Designing a minibinder against a bacterial cupin

The target was a bacterial cupin, a member of a protein family built around a small beta barrel. Its site was mostly loops, with a few strand residues, and mixed exposed prolines and leucines with acidic and basic side chains.

Target sequence: MDIKRSGSQPSRRAPAENFTGTVRVDPLFQAPEPARVTGSSVTFEPGARTNWHTHPLGQTLLITAGLGWVQRDGGPIEEVRPGDVVWIPPGEKHWHGASPTTAMTHIAIQEALNGETARWLERVSDEDYRR

Starting binder sequence: SEEAEKLRALLRAYENRMETLLDALETLARYVRYFYNRLVELIESGDESEEAQEEIERLIRGIETNFEWMGMAVEEYAETQQRYREVAAALAAQ

The predicted pose of the binder on its target:
């Protein structure tokens, strides 16, 4: 049994090429082989969000704080709140982030396929974000 | 024994991985069909705008990405199946 204490791992800023606004990533775990699952806590400042992207083996989001927005390709923007769980299937194009006025934190859990957890696509413009 | 318990845990992990890869293949294929149907609809609309051309390129990229991942998933499934057989043989020798 291995306990990783809260605050014991360094935070990092999410890369600007794949995110709009200020986003902080707090690593939580990376399971050893044969598992390939990883987990991070991700905090979005108001208005901050991912680019559109996909995951080869899907992604689970557990909303822990604030007010989030999520959208799948071809669907509406949906609001998510602490306690909500979002499942994004393999290959589904989507984005997620904070609402315009309130920060959002979620835990993200995904599996790697051949070392990849995501493929990043186009930025979510301010016009599309406000729809 | 402790060794046999470790080998059984590995077999369960490989079984779970193979199931995950099969489920992913089904979903990736469904999204190829989704992107393809949207691509066909957009082409048949006759929309020649710059926006339509950019969307065509994004749809093609979505199809290509999902096919690439399907190929990787098939390859990993075969590798995992081989490792499963090796561990099962080692367990049988306990």
């Amino acid at each position: 049994m291995d306990i990783k204490r809260s605050g014991s791992q360094p935070s990092r800023r999410a890369p600007a090429e794949n995110f709009t606004g200020t986003v902080r990533v707090d690593p939580l775990f990376q399971a050893p082989e044969p598992a390939r699952v990883t987990g991070s806590s991700v905090t979005f400042e108001p208005g901050a969000r991912t680019n559109w992207h996909t995951h080869p083996l899907g992604q689970t989001l557990l909303i822990t704080a604030g007010l989030g927005w999520v959208q799948r390709d071809g669907g509406p923007i949906e609001e998510v709140r602490p306690g909500d769980v979002v499942w994004i299937p393999p290959g589904e194009k989507h984005w997620h982030g904070a609402s315009p006025t309130t920060a959002m934190t979620h835990i993200a859990i995904q599996e790697a396929l051949n070392g990849e957890t995501a493929r990043w696509l186009e930025r979510v413009s301010d016009e599309d974000y406000r729809r | 024994s402790e060794e046999a318990e470790k080998l059984r845990a590995l077999l369960r992990a490989y079984e779970n991985r193979m199931e995950t890869l099969l489920d992913a293949l089904e979903t990736l294929a469904r999204y190829v069909r989704y992107f393809y149907n949207r691509l066909v609809e957009l082409i048949e609309s006759g929309d020649e705008s710059e926006e339509a051309q950019e969307e065509i390129e994004r749809l093609i990229r979505g199809i290509e990405t999902n096919f690439e991942w399907m190929g990787m998933a098939v390859e990993e499934y075969a590798e995992t199946q081989q490792r499963y057989r090796e561990v099962a043989a080692a367990l049988a020798a306990q």

The 94-residue binder met the site with two helices. The first ran past the target's Pro34, the loop from Pro89 to Glu92, and Asp73, while the second lay against its Pro56, Leu113 and Arg119. All structures and binding changes here were computed by a prediction model, and none was measured.

Scoring of the first design, Y31E+R61Y+E76T, placed it level with the running best, which was still the starting binder. Glu31 formed a salt bridge with the target's Arg72 but sat near the like charge of Glu92, to which the tyrosine had hydrogen-bonded. Tyr61 packed on the target's Leu121, and Thr76 traded a salt bridge with Arg36 for contacts with Leu113 and Asn114. Gains and losses may have cancelled, and the edits were not kept.

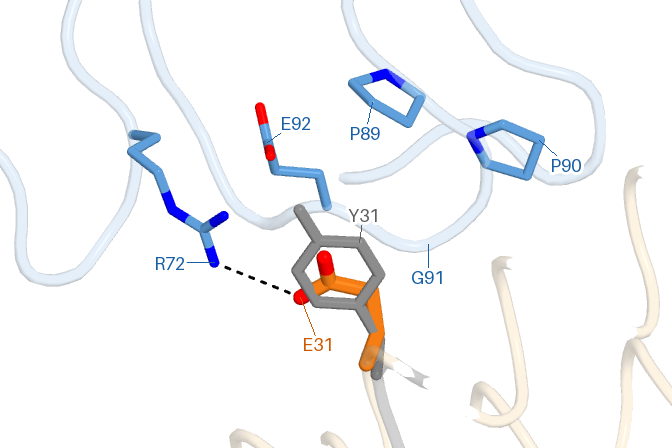
Y31E near the target's Arg72 and Glu92, with the old side chain in gray, the new one in orange and target residues in blue. These views use one predicted model apiece and draw its polar contacts as dashes; only those that persist from model to model count as bonds in the text.

As a result of E68R+W69Y, predicted affinity fell sharply, and the binder could no longer be placed reliably. Glu68 had paired with the target's Arg119, and Trp69 had covered Thr54, His55, Pro56, Leu113 and Arg119. An arginine facing Arg119 would turn attraction into repulsion, although this design could not separate that from the smaller ring.

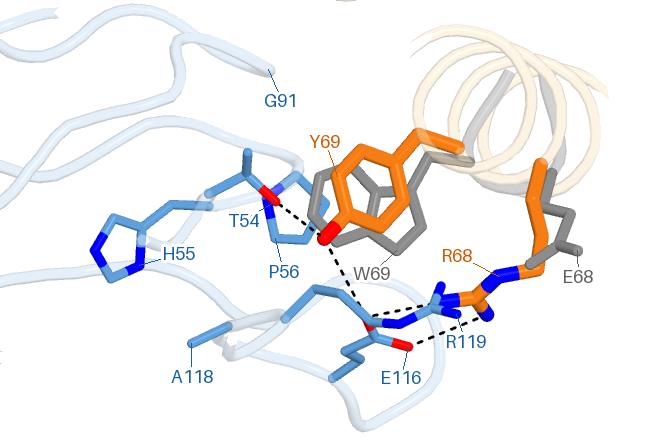
E68R and W69Y beside the target's Thr54, Pro56 and Arg119.

T27M+E68D appeared in the model to make the binder more potent. Met27 packed on the target's Pro89 and Pro90, as threonine had, and the shorter Asp68 kept the bridge to Arg119. The binder's Phe35 picked up the target's Lys93, while Trp69 shifted its packing toward Glu116. These contacts did not reveal which edit helped, and both entered the running best.

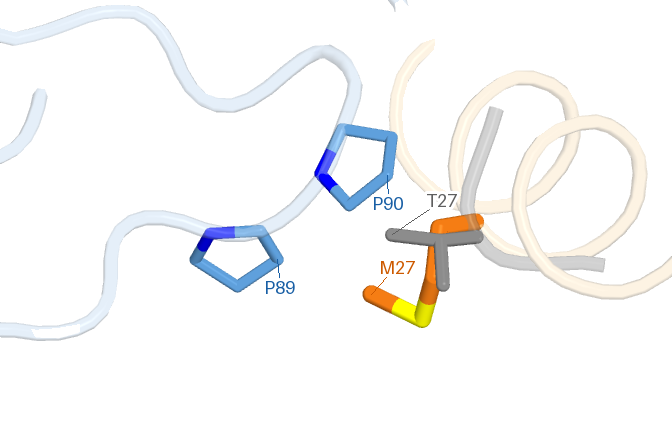
T27M against the target's Pro89 and Pro90.

According to the prediction, L28Q+Y31Q+Y34R made the binder worse at holding the target. Gln28 added a hydrogen bond to the backbone of the target's Pro56, but Gln31 lost the one to Glu92. Arg34 kept only the backbone bond among the tyrosine's contacts with Asp73, and brought positive charge near the target's Arg72. That repulsion and the removal of two rings were both plausible costs.

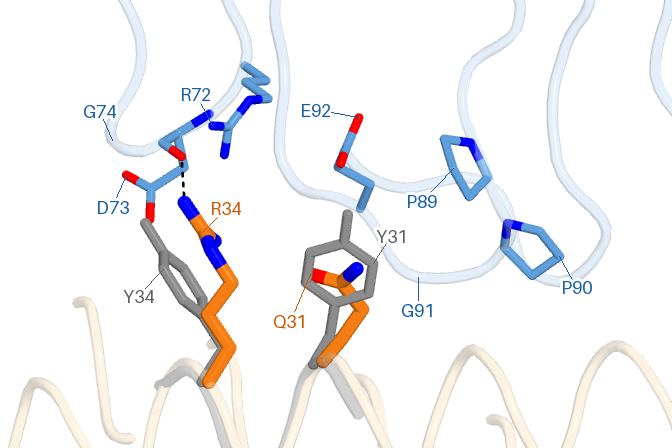
Y31Q and Y34R near the target's Arg72, Asp73 and Glu92.

M27T+W69Y was likely neutral for binding in the model, and was not adopted. The restored Thr27 touched the same two prolines. Tyr69 gave up the tryptophan's packing on the target's Glu116 and Ala118, but retained Thr54, Pro56 and Arg119 and added a hydrogen bond to the Arg119 backbone. Since tyrosine could be accommodated, E68R became the likelier cause of the earlier collapse.

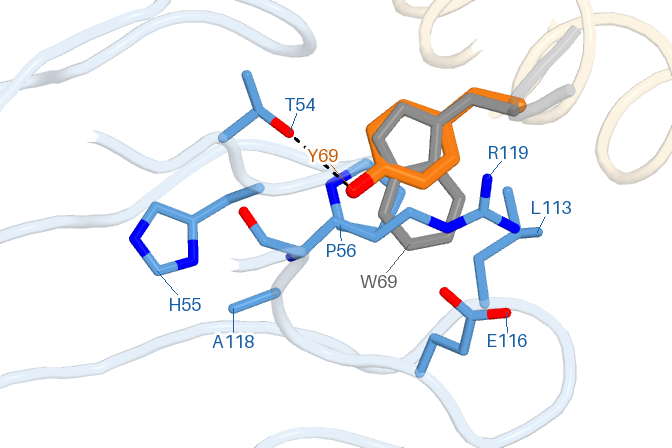
W69Y among the target's Thr54, Pro56, Glu116 and Arg119.

The single edit R17E lowered predicted binding drastically, leaving no dependable pose. On the first helix, Arg17 had bridged to the target's Glu111 and hydrogen-bonded to the Ala112 backbone, despite lying near Arg36. Glutamate could not donate that bond and would presumably repel Glu111.

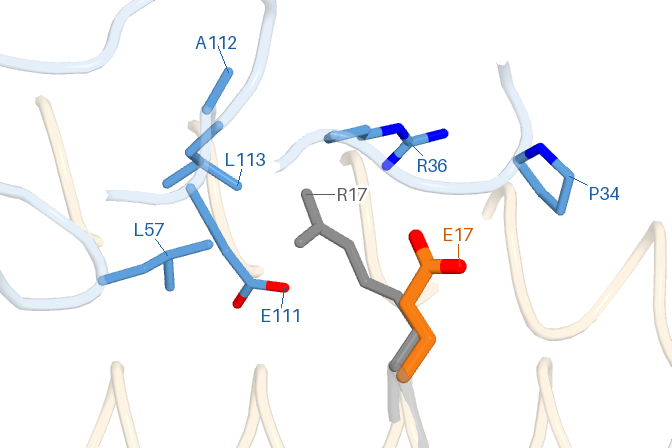
R17E laid onto the earlier design's pose, near the target's Arg36, Glu111 and Ala112.

Scoring of R17P put it far below the running best, again without a credible complex. Proline removed the same contacts with the target's Glu111 and Ala112. It also lacks the amide hydrogen a helix needs, so it may have distorted the first helix.

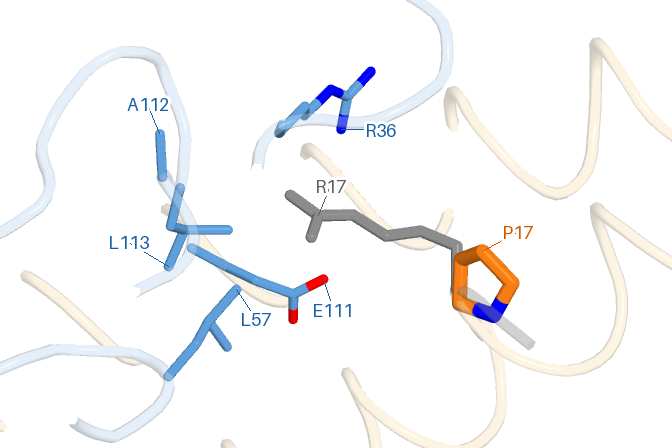
R17P superimposed on the earlier design's pose, beside the target's Glu111 and Ala112.

With L28I+N66F+E76V, computed affinity dropped steeply and the binder found no settled position. Leu28 had packed on the target's Pro90, Asn66 had hydrogen-bonded to the Gly91 backbone, and Glu76 had paired with Arg36. Two polar contacts were removed and a bulky ring introduced together, so no one edit could be blamed.

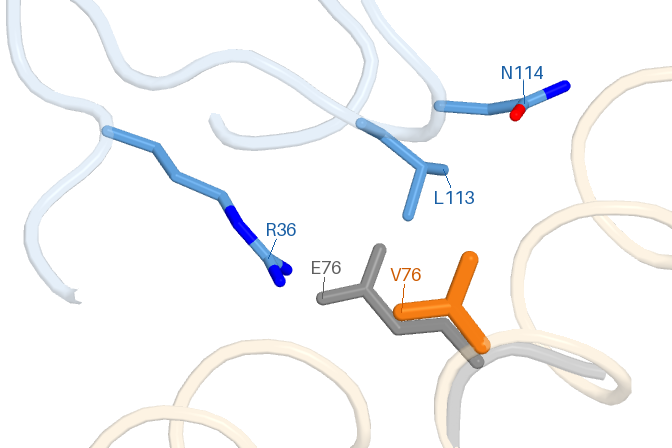
E76V laid onto the earlier design's pose, near the target's Arg36, Leu113 and Asn114.

L28V+E76K rendered the binder much less potent in the prediction, and its placement was uncertain. Lys76 would face the target's Arg36 with a like charge, an obvious suspect. However, this design and the previous one both replaced Leu28, over the target's Pro90, with a beta-branched residue, which helices accept less readily.

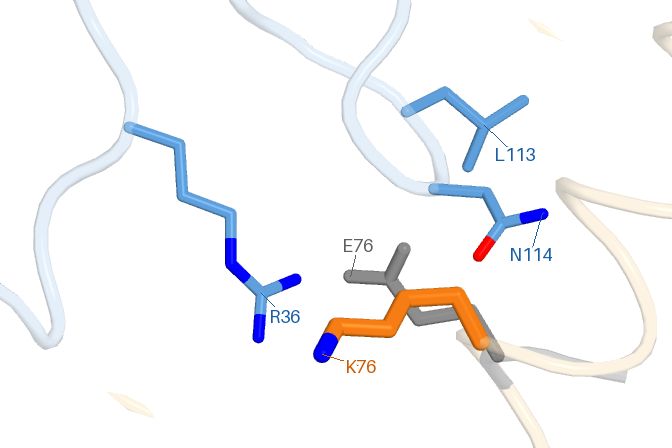
E76K superimposed on the earlier design's pose, beside the target's Arg36 and Leu113.

The model found that Y31F+T65I+W69Y made the binder better at holding the target. Phe31 lost the hydrogen bond to the target's Glu92 but extended its packing to Pro89. Ile65 reached Leu121 as well as Arg119, and Tyr69 again hydrogen-bonded to Thr54 and the Arg119 backbone. Broader nonpolar contact was a reasonable explanation, though no edit was isolated. All three joined the running best.

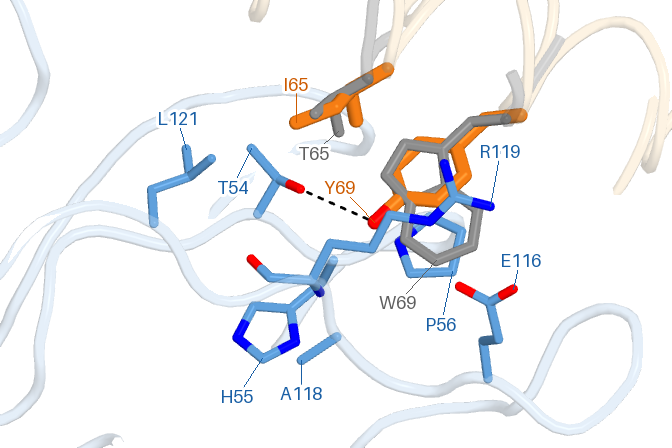
T65I and W69Y against the target's Thr54, Pro56, Arg119 and Leu121.

R58Y+A73F was predicted to be severely detrimental, and no convincing bound arrangement emerged. Arg58, on the second helix, had formed a salt bridge with the target's Glu122, which tyrosine could not replace. The binder's Ala73 had only grazed the target's Leu113, but there may have been no room for a phenyl ring.

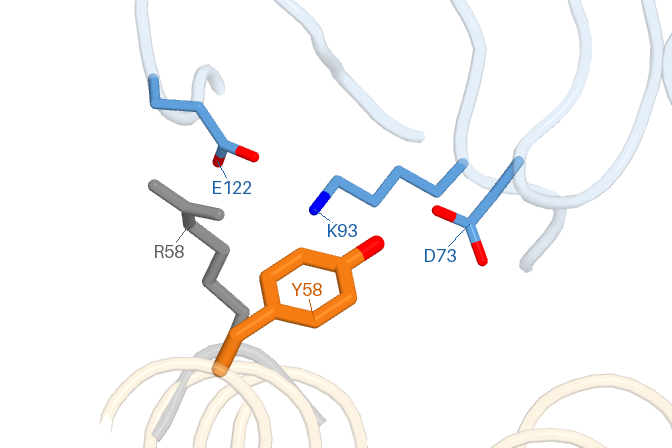
R58Y laid onto the earlier design's pose, near the target's Asp73, Lys93 and Glu122.

On its own, M27S raised predicted binding and was carried into the running best. Serine gave up methionine's contact with the target's Pro89, stayed against Pro90 and hydrogen-bonded to its backbone. An exposed loop carbonyl suits a small hydroxyl donor. Threonine had not made that bond, so the fit probably depended on serine's size and freedom to turn.

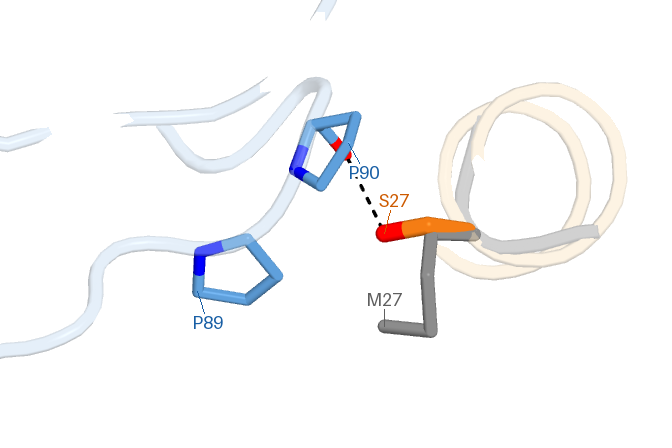
M27S beside the target's Pro89 and Pro90.

Scoring of R17Q left it even with the running best. Glutamine lost the contacts with the target's Glu111 and Ala112, but escaped the like charge of Arg36 and hydrogen-bonded to the Pro34 backbone. The salt bridge thus seemed dispensable, and the earlier losses here more likely reflected an unsuitable charge and a disturbed helix.

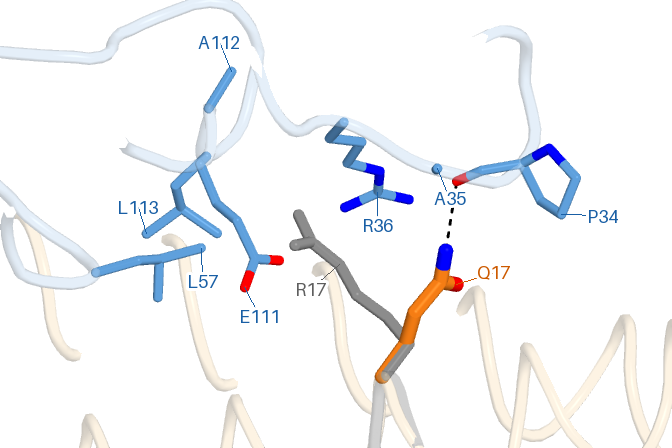
R17Q among the target's Pro34, Arg36, Glu111 and Ala112.

After T20N+R38Q, predicted affinity held. Thr20 had only brushed the target's Glu111, Arg38 had bridged to Asp73, and neither replacement made a lasting contact. The binder's Arg17 also switched from Glu111 and Ala112 to the Pro34 backbone. The Asp73 bridge apparently contributed little, and the running best stood.

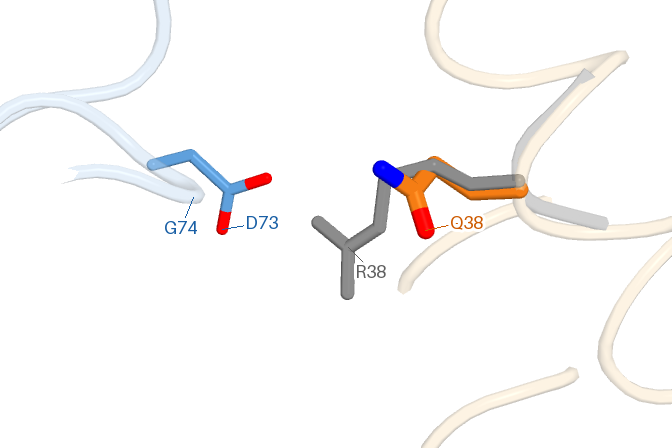
R38Q near the target's Asp73 and Gly74.

L28A left the binder about equally potent in the model, and was not retained. Alanine scarcely reached the target's Pro90, while the binder's Ile65 and Tyr69 gained packing on Thr54. Leucine's bulk therefore seemed unnecessary, and lost packing alone was unlikely to explain the designs containing Ile28 or Val28.

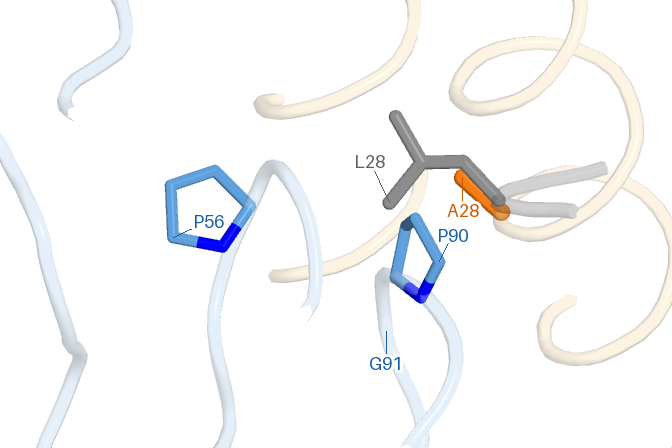
L28A beside the target's Pro56, Pro90 and Gly91.

According to the prediction, D68E made the binder no better or worse at holding the target. Both acids bridged to the target's Arg119, suggesting that charge mattered more than length. Asp68 stayed in the running best.

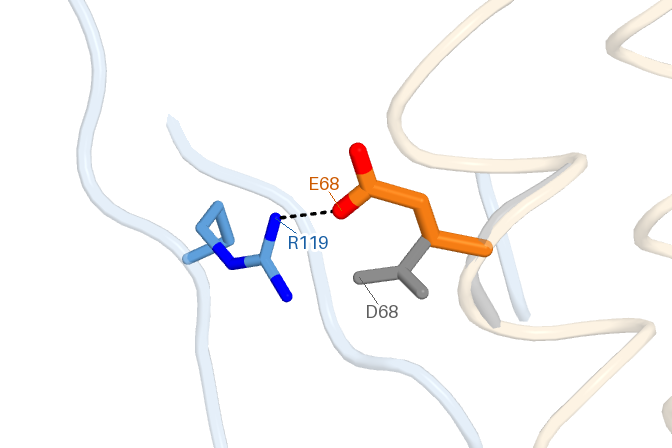
D68E facing the target's Arg119.

A24L+R38K was computed to be strongly detrimental to binding. Lys38 preserved the bridge to the target's Asp73, and Leu24 added Leu57 to alanine's contact with Pro90, but the binder's Arg17 lost its bond to the Ala112 backbone. The contacts did not account for so large a drop. Since position 38 had tolerated glutamine, crowding by Leu24 was the more plausible cause.

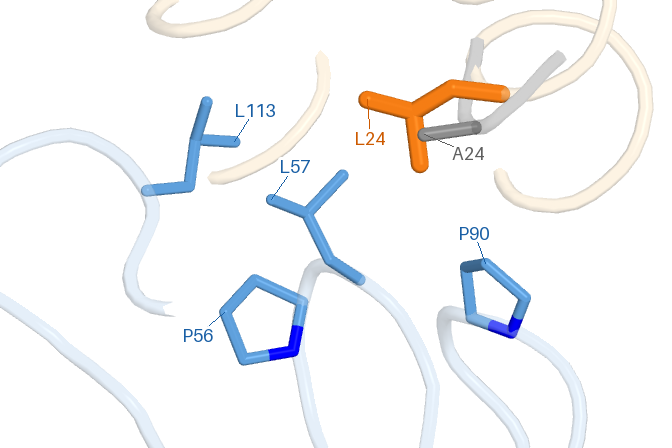
A24L between the target's Leu57 and Pro90.

Here A13I+R17K+L28W kept predicted binding steady. Ile13 stayed on the target's Pro34, and Lys17 left Glu111 and Ala112 for Pro34 and Arg36. Trp28 spread across Pro56, Leu57, Pro90 and Leu113, while the binder's Tyr69 lost its bond to the Arg119 backbone. The extra packing brought no net gain, and the edits were set aside.

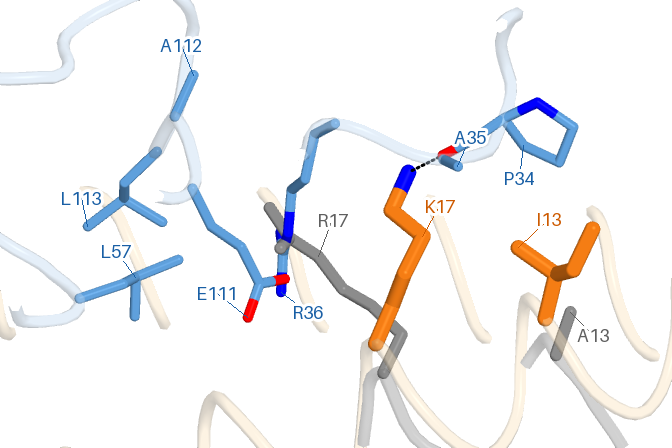
A13I and R17K near the target's Pro34, Arg36 and Glu111.

The best design overall was the one completed by M27S, differing from the start by T27S+Y31F+T65I+E68D+W69Y. Its predicted binding was far better than the starting binder's, and its interface was modelled with confidence.

Final binder sequence: SEEAEKLRALLRAYENRMETLLDALESLARFVRYFYNRLVELIESGDESEEAQEEIERLIRGIEINFDYMGMAVEEYAETQQRYREVAAALAAQ

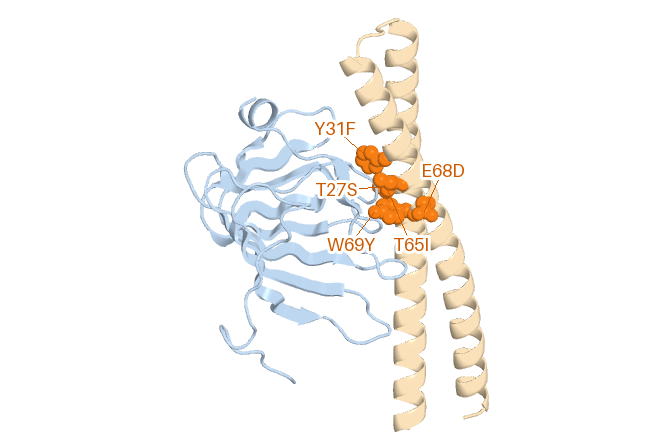
The whole final complex, with the target in pale blue, the binder in pale orange and side chains that differ from the start as orange spheres.

On the first helix, the predictions favored a close fit to the target's loop from Pro89 to Glu92: a small residue at binder position 24, serine at 27 to bond with the backbone, and phenylalanine at 31. Tyr34 remained against the target's Asp73. Position 17 accepted arginine, glutamine or lysine, all hydrogen-bond donors, while positions 28 and 38 allowed some latitude.

On the second helix, they favored surrounding the target's Arg119 with isoleucine at binder position 65, either acid at 68 and an aromatic at 69, tyrosine in the best design. That design also kept Asn66 on the target's Gly91, Met72 on Leu113, Arg58 paired with Glu122 and Glu76 with Arg36, although none was tested alone.

The clearest things to avoid in the binder were glutamate and proline at 17. Combined edits also cast suspicion on positive charge at 34, 68 or 76, added bulk at 24, 66 or 73, beta-branching at 28 and the loss of Arg58. Throughout, the predictions favored a snug fit and compatible charges over simply adding contacts.